# Side-chain preferences of a nanobody against XerD

The target is the Tyr recombinase domain of *Staphylococcus aureus* tyrosine recombinase XerD.

Target sequence: KLPDVLNVDEVLALLETPDLNKINGYRDRTMLELLYATGMRVSELIHLELENVNLIMGFVRVFGKGDKERIVPLGDAVIEYLTTYIETIRPQLLKKTVTEVLFLNMHGKPLSRQAIWKMIKQNGVKANIKKTLTPHTLRHSFATHLLENGADLRAVQEMLGHSDISTTQLYTHVSKSQIRKMYN

Starting nanobody, numbered sequentially: EVKLVESGGGLVQPGGSLRLSCAASGFTILGNLMGWYRQTPGKQRDLVADIFSERRIKYGDSVKGRFTISRDNTKNTVYLQMNSLKPEDTAVYYCARILEFGLGKLLYWGQGTQVTVSS

Backbone model:
């Protein structure tokens, strides 16, 4: 059986759950937006540094297994979330700490994988998502939606950091007719 | 349930003006990329304008300087002010919520409103 993915409505509900009027909420919204927009792993997100994000050119450099790097383009909404986070939210989280790590906890230190996973699960409950969420749910949703939107299989593999066809087989259940309809 | 309801279309003479409205429900437009697209018969939908915030607005080349996109977060509504209308602006105008990811986009469409510019 194929893993569950969130449909578009479920993704939108999940993304909207953090309270943008709170520092933690804005940070959490930014992390969720970035996770879905790029398909990166939570383990990759927590290690992102300021220099990995190019807001002018609109991309993020993601380092995966063996420090292999990939470039994932960013949409305008994610760029605006990152801009606000870096300019106004992160300084408040930083306190007097000096670090290049992008996403910080309330003590100015890197977030753990467990903290982000807990945040995702909690927002999933608040968004009334009935499906079983896993640490890779947003990544699976990204890949599936991108293929359904007509993206080239090799481009999806590259953005996910896969050099091999094996992981992509999980996403090939999308029919050719569905793919064509998404880009017409 | 997410809904986008366009209004304000109609028949207008060249050089005239119209203001389109897009009332959103089921989500808040604050924090989301919203836009207007238009479609003429036999063609794909083309971007007219999109807005994330008052400081992040983009326009299609053919409408720049004549059209203004705006929003009212308290009314959860996006607007398109169309001035100096030309016959080539005749199209069905669609409000959209735009979700961008990787190289792809998903657009959540309204039902559309007809704008006709003819003498």
């Amino acid at each position: 059986k194929l893993p569950d993915v969130l449909n578009v409505d479920e993704v939108l509900a999940l993304l909207e759950t953090p309270d943008l009027n709170k520092i933690n909420g804005y940070r959490d919204r930014t992390m969720l937006e970035l996770l879905y927009a790029t398909g990166m792993r939570v383990s990759e997100l927590i290690h992102l540094e300021l220099e990995n994000v190019n807001l002018i050119m609109g991309f993020v450099r993601v380092f995966g297994k063996g420090d292999k790097e990939r470039i994932v383009p960013l949409g305008d909404a994610v760029i605006e979330y990152l801009t606000t986070y870096i300019e106004t939210i992160r300084p408040q989280l930083l306190k007097k700490t000096v670090t290049e790590v992008l996403f910080l906890n309330m003590h100015g230190k890197p977030l753990s994988r467990q903290a982000i996973w807990k945040m995702i699960k909690q927002n999933g409950v608040k968004a009334n998502i009935k499906k079983t969420l896993t640490p890779h749910t947003l990544r699976h949703s990204f890949a599936t939606h991108l293929l359904e939107n007509g993206a080239d299989l090799r481009a999806v593999q590259e953005m996910l950091g896969h050099s091999d066809i094996s992981t992509t087989q999980l996403y090939t259940h999308v029919s050719k007719s569905q793919i064509r309809k998404m880009y017409n | 349930e997410v809904k986008l309801v366009e209004s304000g279309g109609g028949l207008v003479q060249p050089g005239g003006s119209l203001r389109l409205s897009c009332a959103a429900s089921g989500f808040t437009i604050l924090g989301n990329l919203m836009g207007w697209y238009r479609q003429t018969p036999g063609k794909q939908r083309d971007l007219v304008a999109d807005i994330f915030s008052e400081r992040r607005i983009k326009y299609g080349d053919s409408v720049k300087g004549r059209f203004t996109i705006s929003r009212d977060n308290t009314k959860n509504t996006v607007y398109l002010q169309m001035n100096s209308l030309k016959p080539e602006d005749t199209a069905v105008y669609y409000c959209a919520r735009i979700l961008e990811f990787g190289l792809g986009k998903l657009l959540y469409w309204g039902q559309g409103t007809q704008v006709t510019v003819s003498s």

All structures and binding effects described here are computed rather than measured.

## 1. L99H

Carrying L99H, the nanobody is predicted to bind about as well as the starting sequence, the first working design. In CDR3, leucine and histidine both rest against target L12 and Y36. The more polar ring apparently covers the same hydrophobic surface without adding anything useful, and L99 stays.

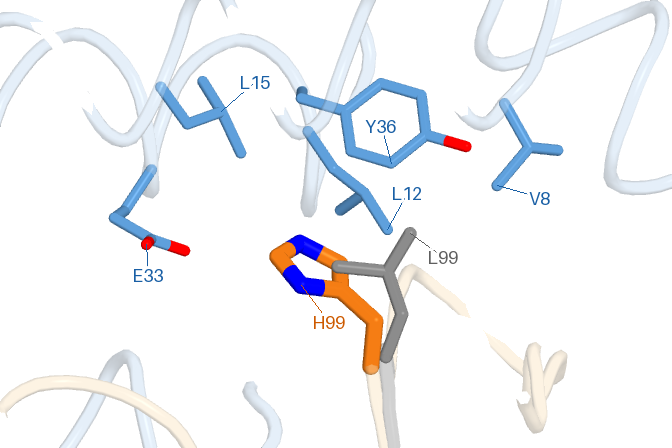
L99H near target L12 and Y36, with the old side chain in gray, the new one in orange and target residues in blue. Each close-up shows one of several predicted models, with close polar atoms joined by dashes; a bond that most other predictions lack is treated as absent in the text.

## 2. L30R

Predicted binding after L30R is better than that of the working design. The CDR1 leucine has no consistent partner, whereas arginine hydrogen-bonds to target N21. Binder R55, in CDR2, also gains a salt bridge to target E87. A long hydrogen-bond donor seems to put an idle position to use, and this mutant becomes the working design.

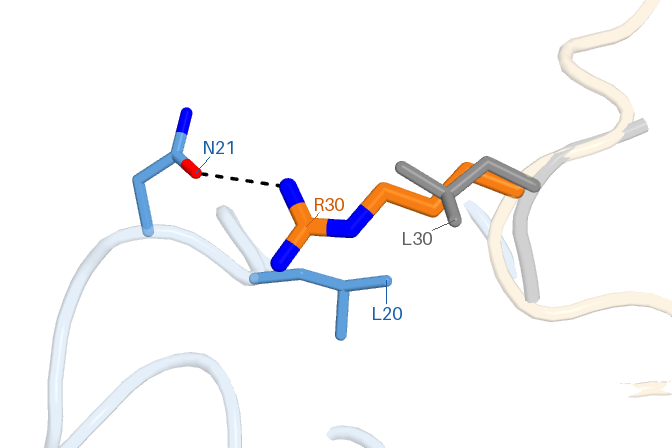
L30R beside target L20 and N21.

## 3. F101M

With F101M in place, predicted binding falls. The CDR3 phenylalanine lies on a largely hydrophobic patch formed by target Y36, A37, F142, H145, L146 and N149. Methionine gives up A37 and N149, while binder R55 and K58 lose salt bridges. Its flexible chain may fit the patch less snugly than the ring. F101 is retained.

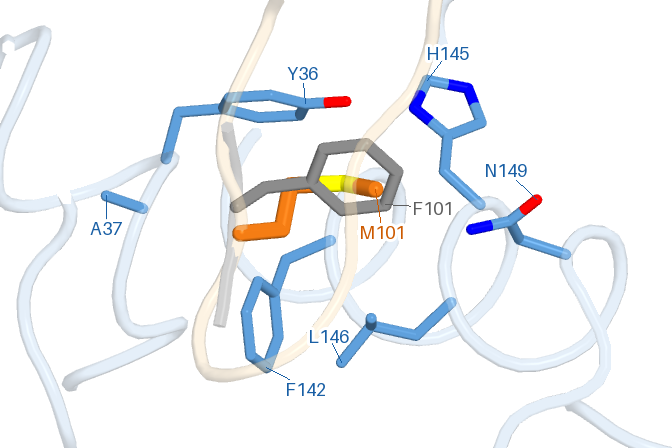
F101M among target Y36, A37, F142, H145, L146 and N149.

## 4. G102D

The G102D mutant is predicted to be a far weaker binder than the working design. The CDR3 glycine forms a backbone-to-backbone hydrogen bond with target A37. The mutant cannot be placed reliably on the target, so no new contacts explain the loss. Plausibly, so close an approach leaves a carboxylate too little room or water. G102 stays.

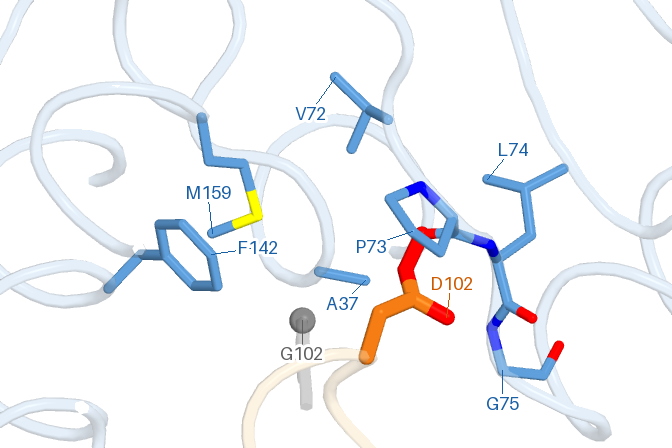
G102D with target A37, P73, F142 and M159.

## 5. F27Q, L99Y, F101T and G104H

Modelled binding after F27Q, L99Y, F101T and G104H is worse than that of the working design. Binder Q27 settles against target E16, binder Y99 adds target L15 and a hydrogen bond to E33, and binder H104 meets target L146 and Y183. However, binder T101 keeps only target A37 from the patch that phenylalanine covers, and binder E100 loses its hydrogen bond to the backbone of target D76. Uncovering the patch may outweigh the gains, although the mutations cannot be judged separately. None is kept.

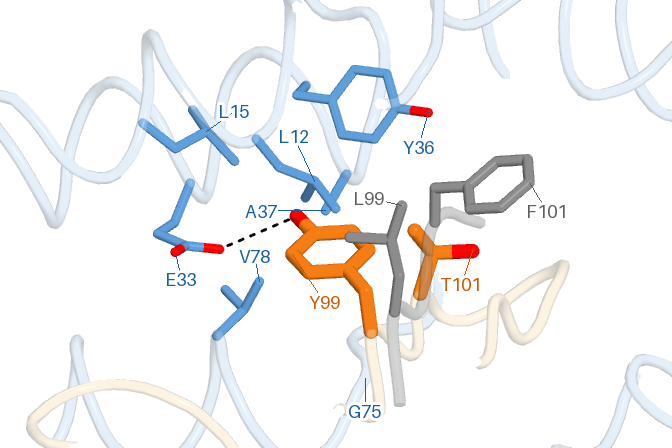
L99Y and F101T near target L12, L15, E33, Y36 and A37.

## 6. F101Q

With F101Q in place, computed binding drops. Glutamine still reaches target Y36, F142, H145 and L146, and hydrogen-bonds to the backbones of F142 and L146. It loses target A37 and N149, and the salt bridges of binder R55 disappear. The new bonds probably fail to repay the cost of stripping water from an amide, and the mutation is discarded.

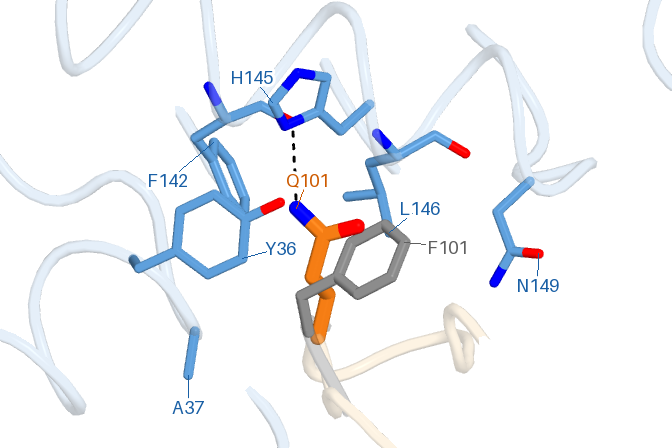
F101Q among target Y36, F142, H145 and L146.

## 7. T28N, F101I, G104I and L106I

Carrying T28N, F101I, G104I and L106I, the nanobody is expected to bind more strongly than the working design. Binder I101 retains target Y36, F142, H145 and L146. Where glycine only grazes the surface, binder I104 lies against target L146, N149 and A151. Binder residue 106 exchanges target V8 for N149, while residue 28 still just brushes target E16. Added hydrophobic packing at 104 is a plausible contributor, but no mutant isolates G104I. All four mutations enter the working design.

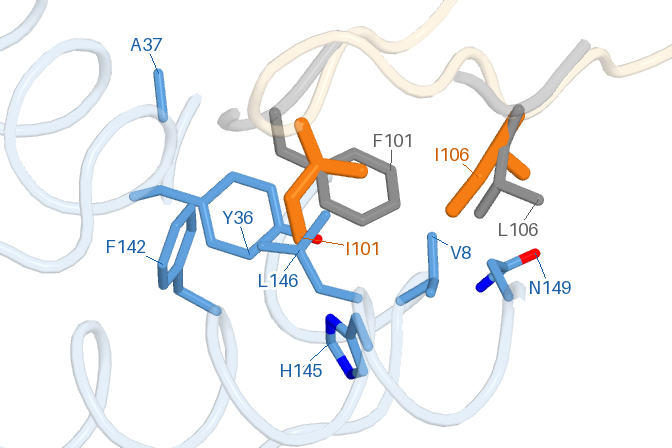
F101I and L106I with target V8, Y36, F142, H145, L146 and N149.

## 8. L99F, E100Q, I101F and I106K

Predicted binding after L99F, E100Q, I101F and I106K is on par with that of the working design. Binder F99 adds target V8 and L15, binder F101 keeps the partners of isoleucine, and binder K106 moves from target N149 to V8. Binder Q100 removes a negative charge beside target D76 but loses a hydrogen bond to the backbone of target A77. These effects may cancel or may each be small. The working design is unchanged.

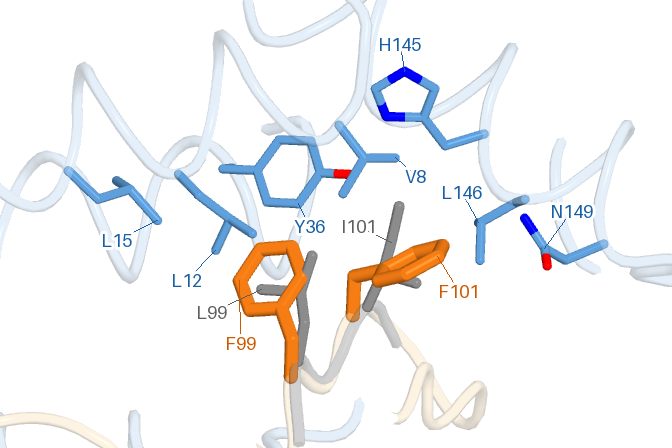
I101F and L99F near target V8, L12, L15, Y36 and H145.

## 9. N28T, L99H, I101F and G102F

With N28T, L99H, I101F and G102F in place, modelled binding falls. Binder positions 28, 99 and 101 keep their partners. Binder F102 trades glycine's backbone bond with target A37 for packing against target P73, F142, L146, M159 and Y183, while binder I104 loses target L146 and A151. The bulky ring may disturb the seating of CDR3, though G102F is not tested alone. The set is dropped.

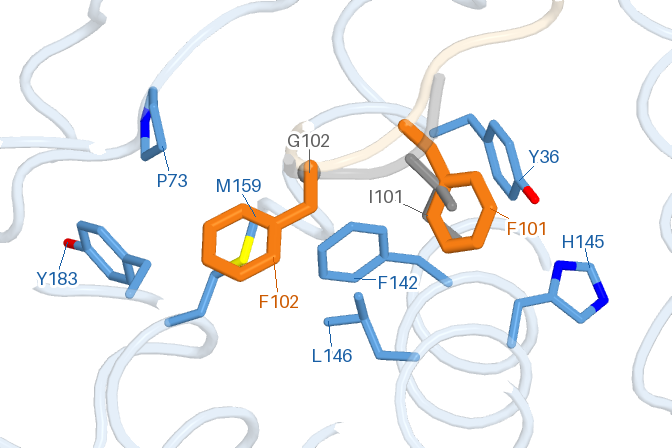
I101F and G102F among target Y36, P73, F142, L146, M159 and Y183.

## 10. I106K

Carrying I106K, the nanobody is predicted to be a slightly stronger binder than the working design. Isoleucine at this CDR3 position rests on target N149, which lysine scarcely reaches. Binder L99 and I101 both lose target Y36, and I101 also loses target F142. Lysine generally suits exposed positions, but the contacts do not explain the small gain. I106K is carried forward.

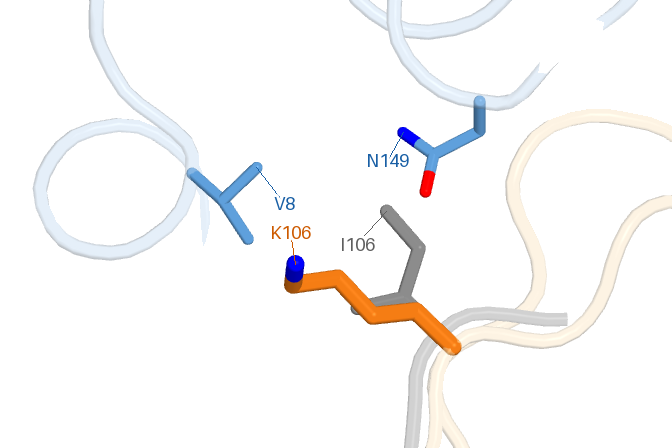
I106K with target V8 and N149.

## 11. R30D

Computed binding after R30D is worse than that of the working design. The short aspartate loses arginine's hydrogen bond to target N21 and merely skims L20. The salt bridge from binder R55 to target E87 also disappears. Both interactions arrive with L30R, which suggests that arginine's reach or positive charge supports them. R30 stays.

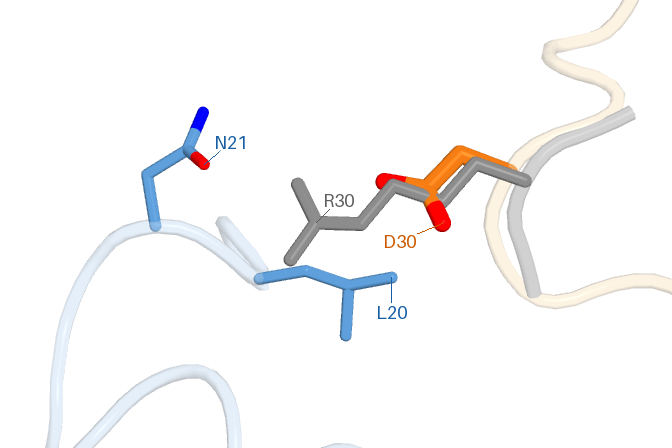
R30D beside target L20 and N21.

## 12. I101F

With I101F in place, predicted binding stays level. Isoleucine here contacts target H145 and L146, and phenylalanine adds Y36 and F142. The backbone bond between binder G102 and target A37 also returns, yet the extra contacts bring no clear benefit. Both residues are hydrophobic and less flexible than methionine, which may be what this position requires. I101 remains.

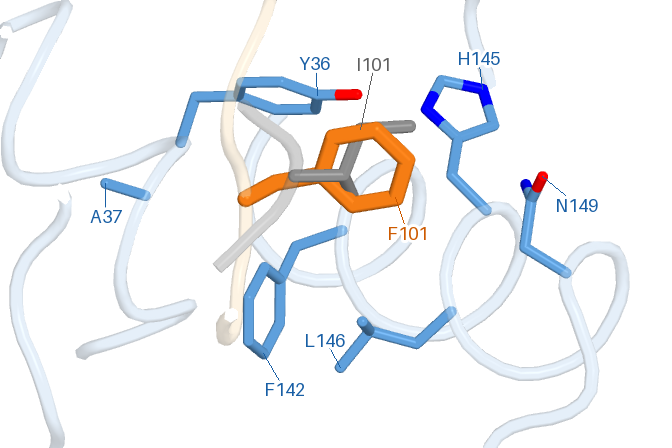
I101F among target Y36, F142, H145 and L146.

## 13. I104V

The I104V mutant is expected to bind much like the working design. Valine keeps target L146 but loses N149 and A151, while the backbones of binder residues 103 and 104 gain hydrogen bonds to target Y183. The loop apparently compensates for the smaller branched side chain. I104 is retained.

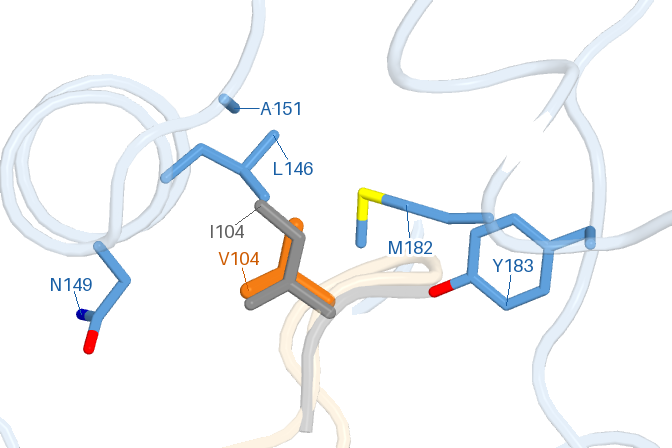
I104V near target L146, N149, A151 and Y183.

## 14. G31L

Predicted binding after G31L is far worse than that of the working design. The backbone of this CDR1 glycine hydrogen-bonds to target R29 and Y81. Leucine adds packing against target L20 and Y81 but loses the R29 bond, and binder R55 loses its bridge to target E87. The side chain probably crowds a close backbone approach or changes the loop's shape. G31 stays.

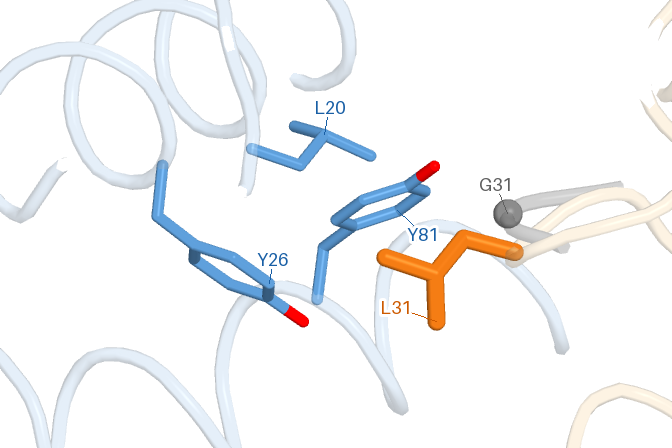
G31L with target L20, Y26 and Y81.

## The final design and what XerD favors

The best design is mutant 10, which differs from the start by T28N, L30R, F101I, G104I and L106K. It is predicted to bind far better than the starting nanobody, through a confidently modelled interface.

Final sequence: EVKLVESGGGLVQPGGSLRLSCAASGFNIRGNLMGWYRQTPGKQRDLVADIFSERRIKYGDSVKGRFTISRDNTKNTVYLQMNSLKPEDTAVYYCARILEIGLIKKLYWGQGTQVTVSS

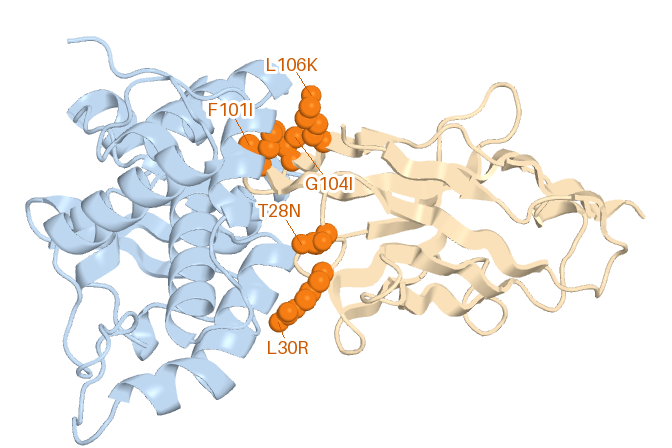
The final complex, with the target in pale blue, the binder in pale orange and side chains that differ from the start as orange spheres.

The predictions favor positive and polar side chains opposite the target's acidic and polar groups. Binder R30 bonds to target N21, binder R55 pairs with target E87, binder R56 and K58 with target D76, and binder N32 and R97 with target E16. Of these, only position 30 is varied, and arginine outperforms leucine and aspartate. Nearby, binder F52 covers target A77, E80 and Y81, and binder E100 bonds to the backbone of target D76 and A77.

In CDR3, the predictions favor hydrophobic cover for the patch around target H145 and L146: isoleucine or phenylalanine at binder position 101, with isoleucine or valine serving similarly at 104. Binder position 99 accepts leucine or histidine against target L12, and 106 slightly prefers lysine to isoleucine. The predictions argue against methionine, glutamine and possibly threonine at 101. Most strongly, they favor keeping binder G31 and G102, where the backbone itself approaches the target and every mutant that replaces either glycine fares worse.